Interviewer: The target is a MerR family transcriptional regulator from Alphaproteobacteria: MPHRTVTTARAAEIVGVGYEGLRSYLKRGLGGRAGMLPGFHKPGTDIHDDPNPRAKWKRFSVPDLCLFRMAKLLIDAGFTFEAANSVVSQQDLWSAFAHDRKPVPRLMAIWPPYGNHIIYEPDQMELLKKALEEAPEIVTLINLGEVHAHVLAALGSEGSPRADAEQSAA

The starting antibody Fv is: VH: EVQLVQSGAEVKKPGSSVKVSCKASGYTFTNLYIHWVRQAPGQGLEWIGYIPLNGLPLKYAQKFQGRVTLTSDKSTSTAYMELSSLRSEDTAVYYCARLDNEFNILDVWGQGTTVTVSS VL: DIQMTQSPSSLSASVGDRVTITCRASEHIYFIVSWYQQKPGKVPKLLIYNADNLEEGVPSRFSGSGSGTDFTLTISSLQPEDVATYYCQHSLVYPLTFGQGTRLEIK

Structure prediction before any mutation:
């Protein structure tokens, strides 16, 4: 089932960044092209530099918010924007969040050069254990379930699409 | 440029096994995800499963669960698909292909390995 | 599992015709669909990814559209070299599945 969508202003609140901060990230290509396709965005969001008319309306789905939240958390942890963006610009990651109706406790392992990753299902923890015996000196694990839970909890507290529309009109 | 080169054609009897290799070249240390797809004569494409070249977790289509084993050898950059308990309906061309996880696309394909199962 | 159903199964058209091939997913797959071309005796070749992105080197007469469950591959002006079987494929979750294919021929 498709997730509801929110405006950039609401996305920034859910992700935990300022509105201008999120706009800056989006101009720098945060999340790759996956969340920017016309099928998931309404025309008329004007914060996009891109002359593409399909980018006029920016609305963000739950998986988009999850990627943005992950990037924010990685940057807070000391990753550069480019590294964080490489991690979250993986379509298999977006697809997992898009398909999940509720948080699933997957772990994502990442290592340099960033883009390298493996997503472990909840029943694959023994495989993760074996993989760590051969891993690079530093591996970062990301709790995808907790990222997803944060986003869904924030959306539940706001309730309806009408609330989002009233906020945008204000 | 990434290339995938597969092992040669195989003729097998029902009940036996086949092991097809797929050697990757022309790539850097980025993890390479190898997917296996087959095509029976005159039929469409059917996904079998995948393995990262580093030998980590596997996914298989339910149809093949229990009969297919995917392995890899990082030192030779080679992925393997073994299909057991062969039946005549397993007659097909078997392809390996690279998945680019950034866009979830199968952008590089091996040349295919014809497997014929007949008595 | 998500099933992909293509229509039509086969198609004959004249050079210069606009050709449309459709693909329906059994559940919502957002934009996570690719289109492949397989010419006779050749391996499949990626044409379109993420519903409407043209792969580098693919002629601009090819385009894709759609979201949710309904997707379309369009050839704006059919050329003789476009004789092939076309497959849609989703990659939202495993297993990845292909449509059954659409065989395209020139009249």
């Amino acid at each position: 089932m498709p997730h509801r969508t929110v405006t950039t202003a609401r996305a920034a609140e859910i992700v935990g960044v300022g509105y201008e901060g999120l706009r800056s990230y989006l101009k720098r290509g945060l999340g790759g092209r996956a969340g920017m396709l016309p099928g998931f965005h309404k025309p008329g969001t004007d914060i996009h530099d891109d002359p593409n008319p399909r980018a006029k309306w920016k609305r963000f789905s739950v998986p988009d918010l999850c990627l943005f939240r992950m990037a924010k958390l990685l940057i807070d942890a000391g990753f550069t924007f480019e590294a964080a963006n490489s991690v979250v610009s993986q379509q298999d990651l977006w697809s997992a969040f898009a398909h999940d109706r509720k948080p699933v406790p997957r772990l994502m392992a990442i290592w340099p050069p960033y883009g390298n990753h493996i997503i472990y299902e909840p029943d694959q923890m023994e495989l993760l254990k074996k993989a760590l015996e051969e891993a690079p000196e530093i591996v970062t694990l990301i709790n995808l379930g907790e990222v997803h839970a944060h986003v869904l909890a924030a959306l539940g507290s706001e309730g309806s699409p009408r609330a989002d529309a009233e906020q945008s009109a204000a | 440029e990434v290339q995938l080169v597969q092992s040669g054609a195989e003729v097998k009897k029902p009940g036996s096994s086949v092991k097809v290799s797929c050697k990757a070249s022309g790539y850097t240390f980025t993890n390479l995800y190898i997917h296996w797809v087959r095509q029976a004569p005159g039929q469409g494409l059917e996904w079998i499963g995948y393995i990262p070249l580093n030998g980590l977790p596997l996914k298989y289509a339910q149809k093949f669960q229990g009969r297919v084993t995917l392995t890899s050898d990082k030192s030779t950059s080679t992925a393997y698909m073994e299909l057991s308990s062969l039946r005549s309906e397993d007659t097909a061309v078997y392809y390996c292909a690279r998945l680019d996880n950034e866009f979830n696309i199968l952008d590089v394909w091996g040349q295919g390995t014809t497997v014929t199962v007949s008595s | 599992d998500i099933q992909m159903t293509q229509s039509p199964s086969s198609l004959s058209a004249s050079v210069g015709d606009r050709v449309t091939i459709t693909c329906r997913a059994s559940e919502h797959i957002y934009f996570i669909v690719s289109w492949y071309q397989q010419k006779p005796g050749k391996v499949p070749k990626l044409l379109i990814y993420n519903a409407d992105n043209l792969e580098e080197g693919v002629p601009s007469r090819f385009s894709g559209s759609g979201s949710g469950t309904d997707f379309t591959l369009t050839i704006s002006s059919l050329q003789p070299e476009d004789v092939a079987t076309y497959y849609c494929q989703h990659s939202l979750v495993y297993p990845l599945t292909f449509g059954q294919g659409t065989r395209l021929e020139i009249k």

Where do they meet?

Designer: The heavy chain, HC, lies along target Asn116 to Ile118 and reaches Gln91 and Asp92. The light chain, LC, covers target Trp94 to His99 and the N-terminus. All structures and outcomes here come from computation, not experiment. Antibody residues carry HC or LC, and numbering is sequential along each chain. Each step modifies the template, the best design so far.

Interviewer: What does LC L92V do?

Designer: Predicted binding is far weaker. LC Leu92, in CDR-L3, rests against target Ser95 and His99, and with valine no reliable complex emerges. Leucine's reach and shape may suit this spot.

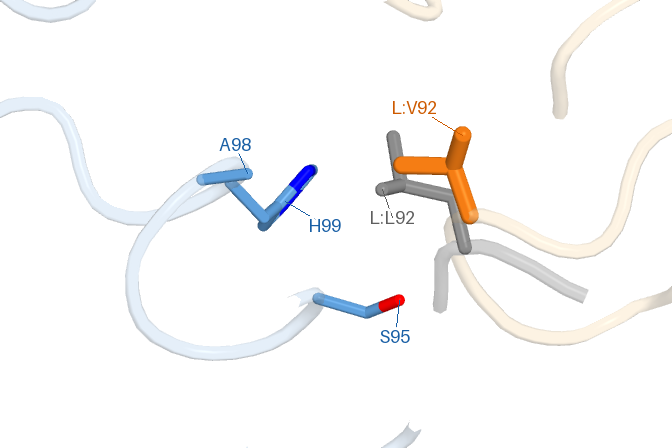
LC L92V beside target Ser95 and His99, with the old side chain gray, the new one orange and target residues blue. Throughout, dashed lines are the polar contacts of just the one model drawn; a bond that most other predictions lack is treated as absent in the text.

Interviewer: And LC Y30L/N53S?

Designer: That ranks far lower, and its placement is uncertain. LC Tyr30, in CDR-L1, hydrogen-bonds to the target backbone at Met1 and Ala98 and leans on Trp94, while LC Asn53 has no stable contact. Losing the tyrosine is the likelier cause, though neither change is isolated.

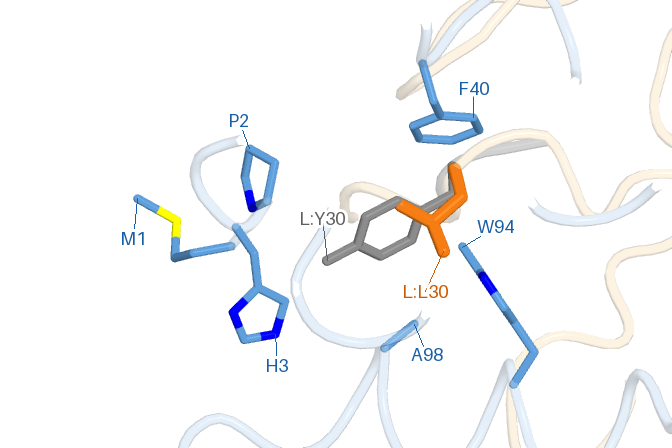
LC Y30L overlaid on the template's pose, near target Met1, Trp94 and Ala98.

Interviewer: What about HC N101T?

Designer: Predicted affinity rises sharply, making this the template. In CDR-H3, threonine keeps asparagine's backbone bond to target Gln91 and contact with His117, and adds hydrogen bonds to Gln90 and the Asp92 backbone. Its compact, hydroxyl-bearing side chain probably seats the loop better, although nearby HC Phe103 loses a backbone bond.

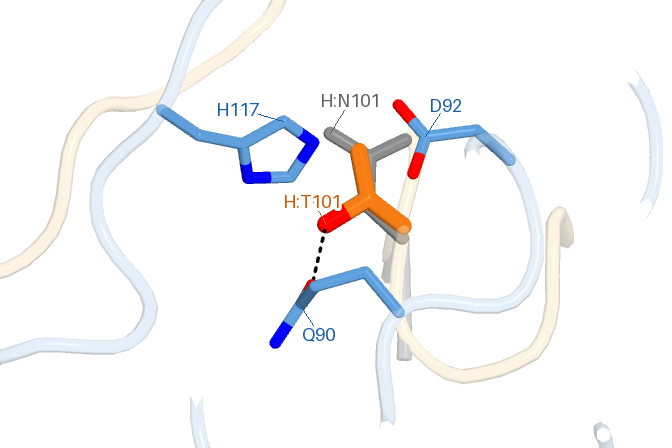
HC N101T with target Gln90, Asp92 and His117.

Interviewer: How does HC F29N/N31F fare?

Designer: It ranks higher, and both changes carry forward. These CDR-H1 positions keep their backbone bonds to target Asn116, and HC Asn29 still touches Pro113. HC Phe31 extends the packing from Trp111 to Asn116 and Ile118. A broader hydrophobic contact plausibly helps, but the credit belongs to the pair.

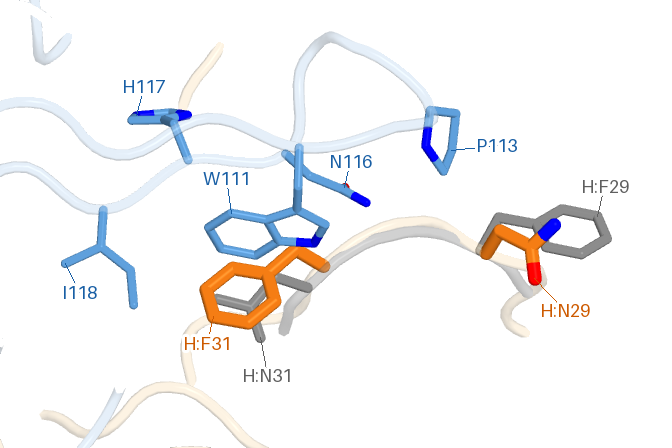
HC F29N/N31F with target Trp111, Pro113, Asn116 and Ile118.

Interviewer: What happens with LC I32F/S91D?

Designer: Computed binding drops steeply, leaving no dependable pose. LC Ile32 sits against target Trp94, and LC Ser91 grazes Ser95. Extra bulk or a poorly accommodated charge could be responsible.

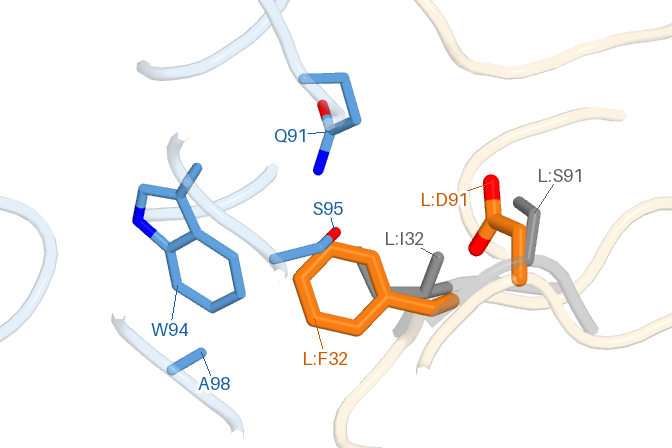
LC I32F/S91D overlaid on the template's pose, near target Gln91, Trp94 and Ser95.

Interviewer: And LC H28D/L92A?

Designer: Predicted affinity falls. LC Asp28 trades packing against target Met1 and Pro2 for a hydrogen bond to His3, while LC Tyr30 loses its bonds to Met1 and His3. LC Ala92 hardly reaches Ser95 and His99. Either loss could matter.

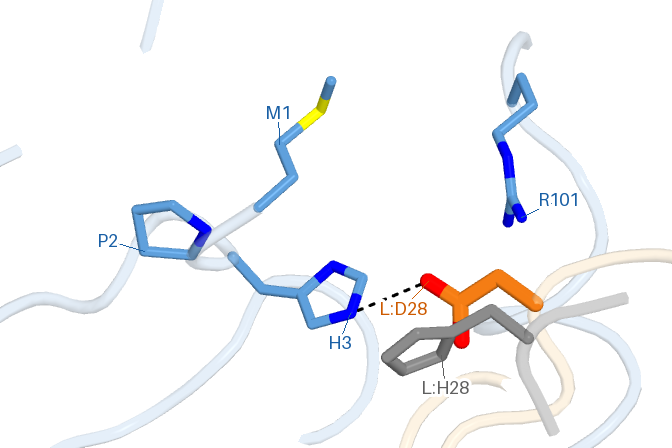
LC H28D with target Met1, Pro2 and His3.

Interviewer: Suppose HC F31M comes with LC H28N?

Designer: The ranking is about level, so the template stays. HC Met31 retains the target Trp111 contact and Asn116 bond, while LC Asn28 only brushes Met1. Neither original ring appears essential.

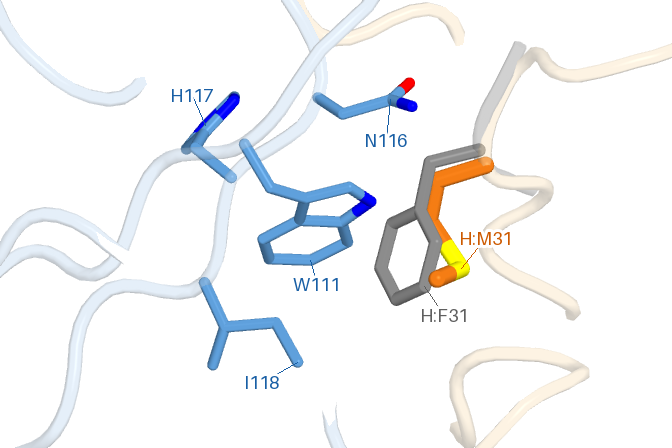
HC F31M with target Trp111, Asn116 and Ile118.

Interviewer: What does HC F103Y give?

Designer: Computed binding hardly moves, and phenylalanine stays. It skims target Arg33 and Gln91, whereas tyrosine bonds to Gln91 through its backbone, which does not require the added hydroxyl.

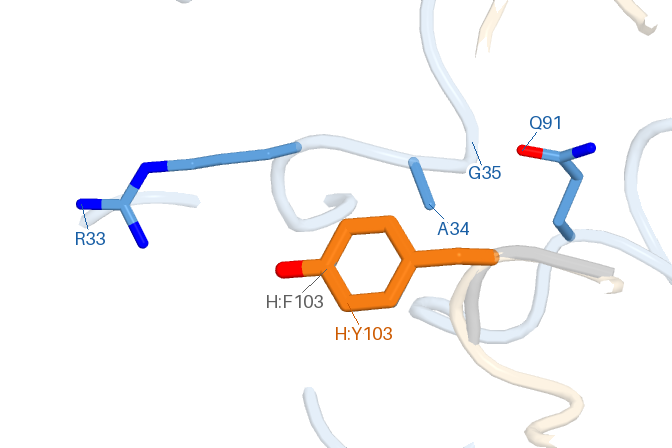
HC F103Y with target Arg33 and Gln91.

Interviewer: And HC N104T with LC D52H?

Designer: This step is expected to enhance affinity and becomes the template. HC Thr104 keeps the packing against target Gln91 and Asp92 and adds a hydrogen bond to Gln91. LC His52 gives up aspartate's salt bridge to target Lys42, while HC Phe103 settles against Phe40, His41 and Lys42. Those gains may outweigh the lost bridge, but the two changes cannot be separated.

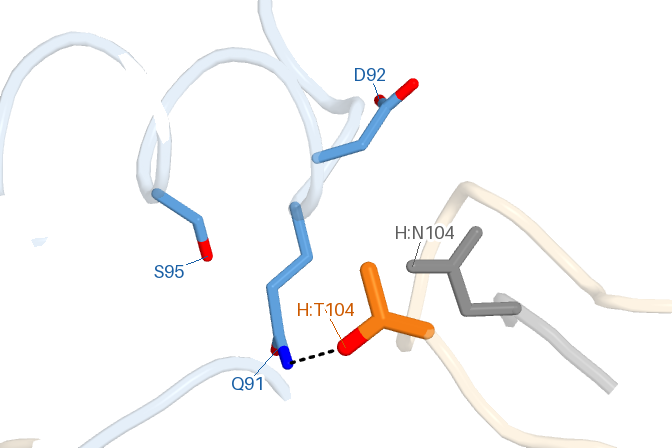
HC N104T with target Gln91, Asp92 and Ser95.

Interviewer: How about HC I105Y with LC V93L?

Designer: It ranks lower. HC Tyr105 loses a faint contact with target Lys42, and LC Leu93 meets His99 as valine does. LC Tyr49 also loses hydrogen bonds to Lys42 and Thr45, so the cost may be indirect.

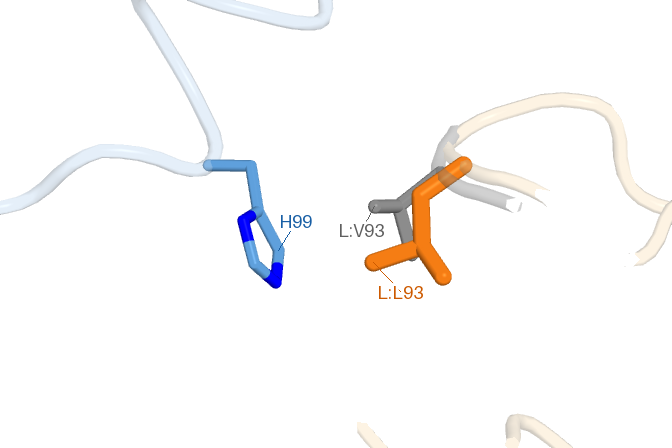
LC V93L with target His99.

Interviewer: What comes of LC N53I?

Designer: Predicted binding is much the same, and the template stands. LC Asn53 now bonds to the target Phe40 backbone and touches Thr45. Isoleucine lies against His41 instead, perhaps an even exchange.

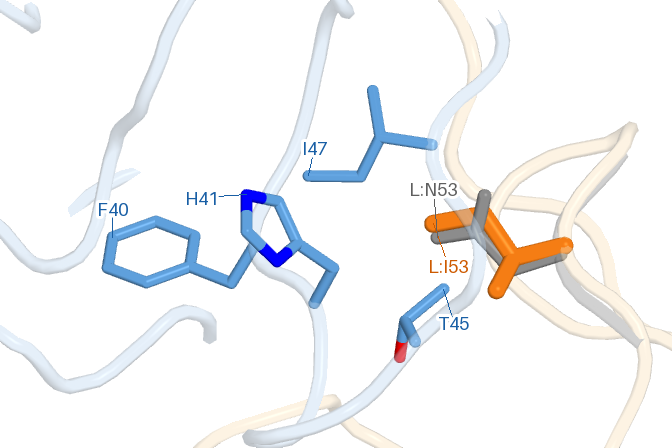
LC N53I with target Phe40, His41 and Thr45.

Interviewer: And LC F31L/I32S?

Designer: Computed binding goes down. Both original residues press on target Trp94, but LC Leu31 shifts to Leu37 and LC Ser32 only grazes Gln91 and Ser95. HC Phe103 and HC Thr104 lose their bonds to Gln91 too, suggesting that this hydrophobic packing supports CDR-H3.

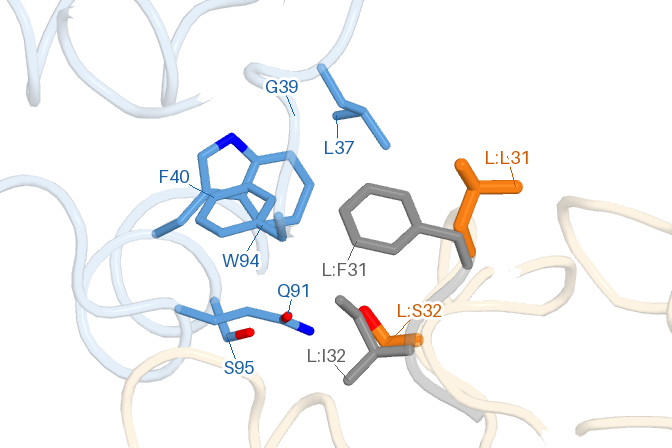
LC F31L/I32S with target Leu37, Gln91, Trp94 and Ser95.

Interviewer: What about HC T101V with LC Y30R?

Designer: Predicted affinity falls heavily, with no trustworthy placement. Valine lacks the hydroxyl of HC Thr101, which bonds to target Gln90. Arginine replaces a ring lying against target His3, Trp94 and Ala98, and may put positive charge near Arg101. Either could hurt.

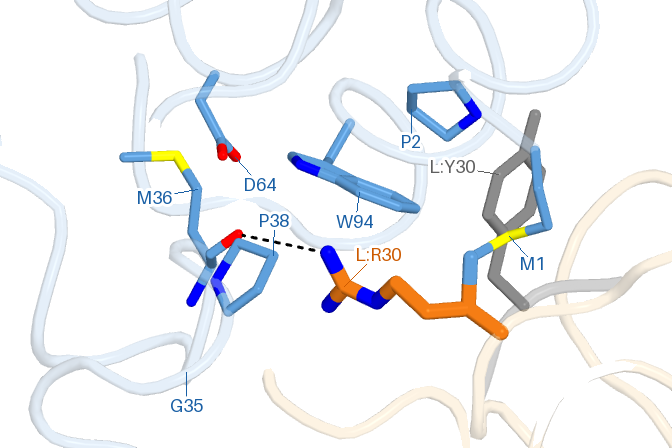
LC Y30R overlaid on the template's pose, near target Met1, Pro2 and Trp94.

Interviewer: How does HC N29S compare?

Designer: It ranks about equally and is not kept. Serine touches target Pro113 as asparagine and phenylalanine do, so that contact seems undemanding.

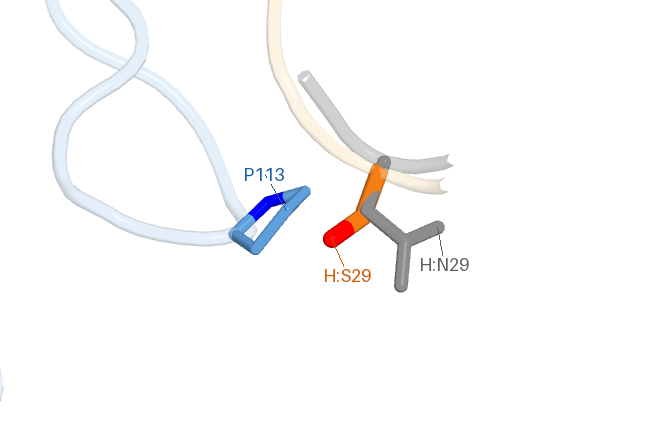
HC N29S with target Pro113.

Interviewer: And LC H28A/Y30S?

Designer: The pair is expected to reduce affinity. LC Ala28 loses contact with target Met1. LC Ser30 scarcely reaches Trp94 and lacks tyrosine's hydrogen bonds to Met1, His3, Ala98 and Arg101. A hydroxyl apparently cannot bridge this site without the ring's reach.

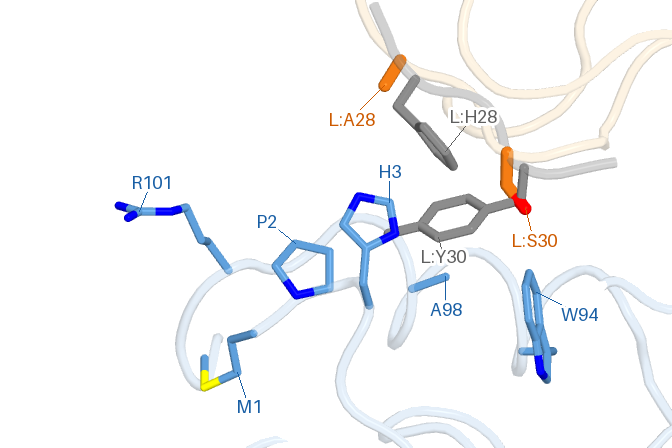
LC H28A/Y30S with target Met1, His3, Trp94, Ala98 and Arg101.

Interviewer: What does LC I32Q do?

Designer: Predicted binding is weaker. Glutamine gains hydrogen bonds to target Gln91 and Ser95 but loses isoleucine's Trp94 contact. HC Glu102 also loses its backbone bond to Gln91, and HC Phe103 leaves Phe40 and His41. New polar bonds seem not to repay the disturbed packing.

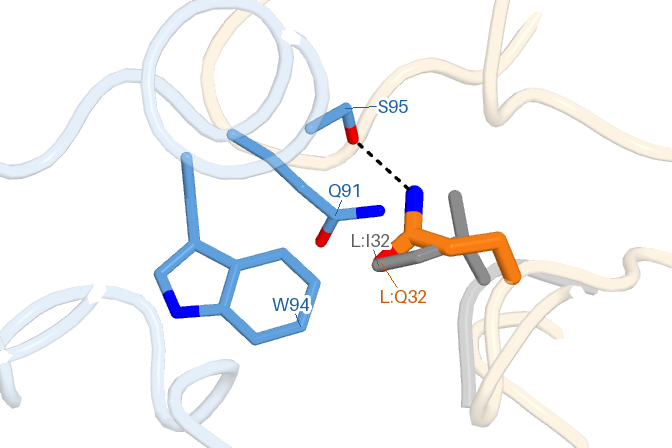
LC I32Q with target Gln91, Trp94 and Ser95.

Interviewer: And HC I105V with LC L92D?

Designer: That ranks far lower. LC Asp92 hydrogen-bonds to target Ser95 and His99, where leucine only packs, and HC Val105 loses a glancing Lys42 contact. Bonds from HC Thr101 to target Asp92 and from LC Asn53 to Phe40 disappear. Burying a charge may be costly, though this step does not isolate it.

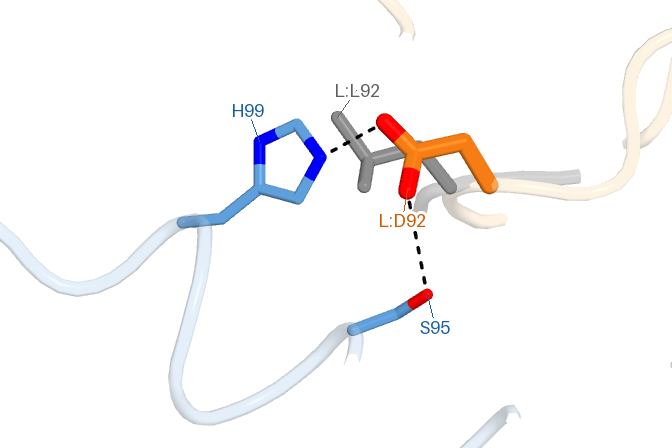
LC L92D with target Ser95 and His99.

Interviewer: Which design is best overall?

Designer: The one with HC F29N/N31F/N101T/N104T and LC D52H, which ranks far higher than the start and has a confidently predicted interface: VH: EVQLVQSGAEVKKPGSSVKVSCKASGYTNTFLYIHWVRQAPGQGLEWIGYIPLNGLPLKYAQKFQGRVTLTSDKSTSTAYMELSSLRSEDTAVYYCARLDTEFTILDVWGQGTTVTVSS VL: DIQMTQSPSSLSASVGDRVTITCRASEHIYFIVSWYQQKPGKVPKLLIYNAHNLEEGVPSRFSGSGSGTDFTLTISSLQPEDVATYYCQHSLVYPLTFGQGTRLEIK

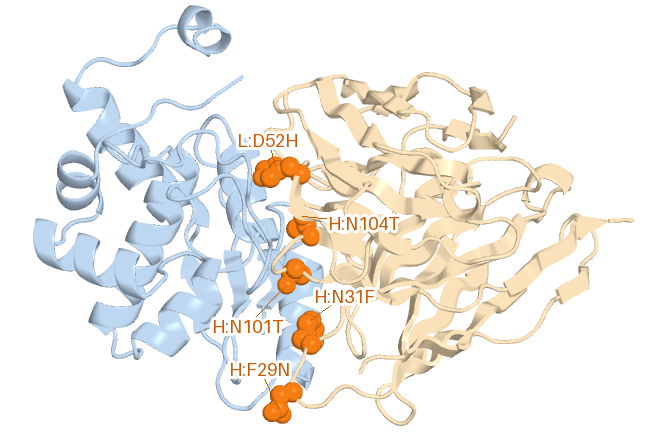
The final complex, with the target pale blue, the binder pale orange and side chains differing from the start as orange spheres.

Interviewer: So what does this target want from a binder?

Designer: The predictions favor a CDR-H3 that hydrogen-bonds along target Gln90 to Asp92. HC Thr101 has the clearest support, while HC Thr104 gains as part of a pair. Near target Trp111, a sizeable hydrophobic residue fits, either HC Phe31 or HC Met31.

They also favor LC Tyr30 bridging the target's N-terminus and Ala98, hydrophobic LC Phe31 and LC Ile32 against Trp94, and LC Leu92 against Ser95 and His99. HC position 29 and LC position 53 look more tolerant. Avoid shrinking the key LC side chains or trading their packing for polar or charged groups, since even variants that gain hydrogen bonds there have weaker predicted binding.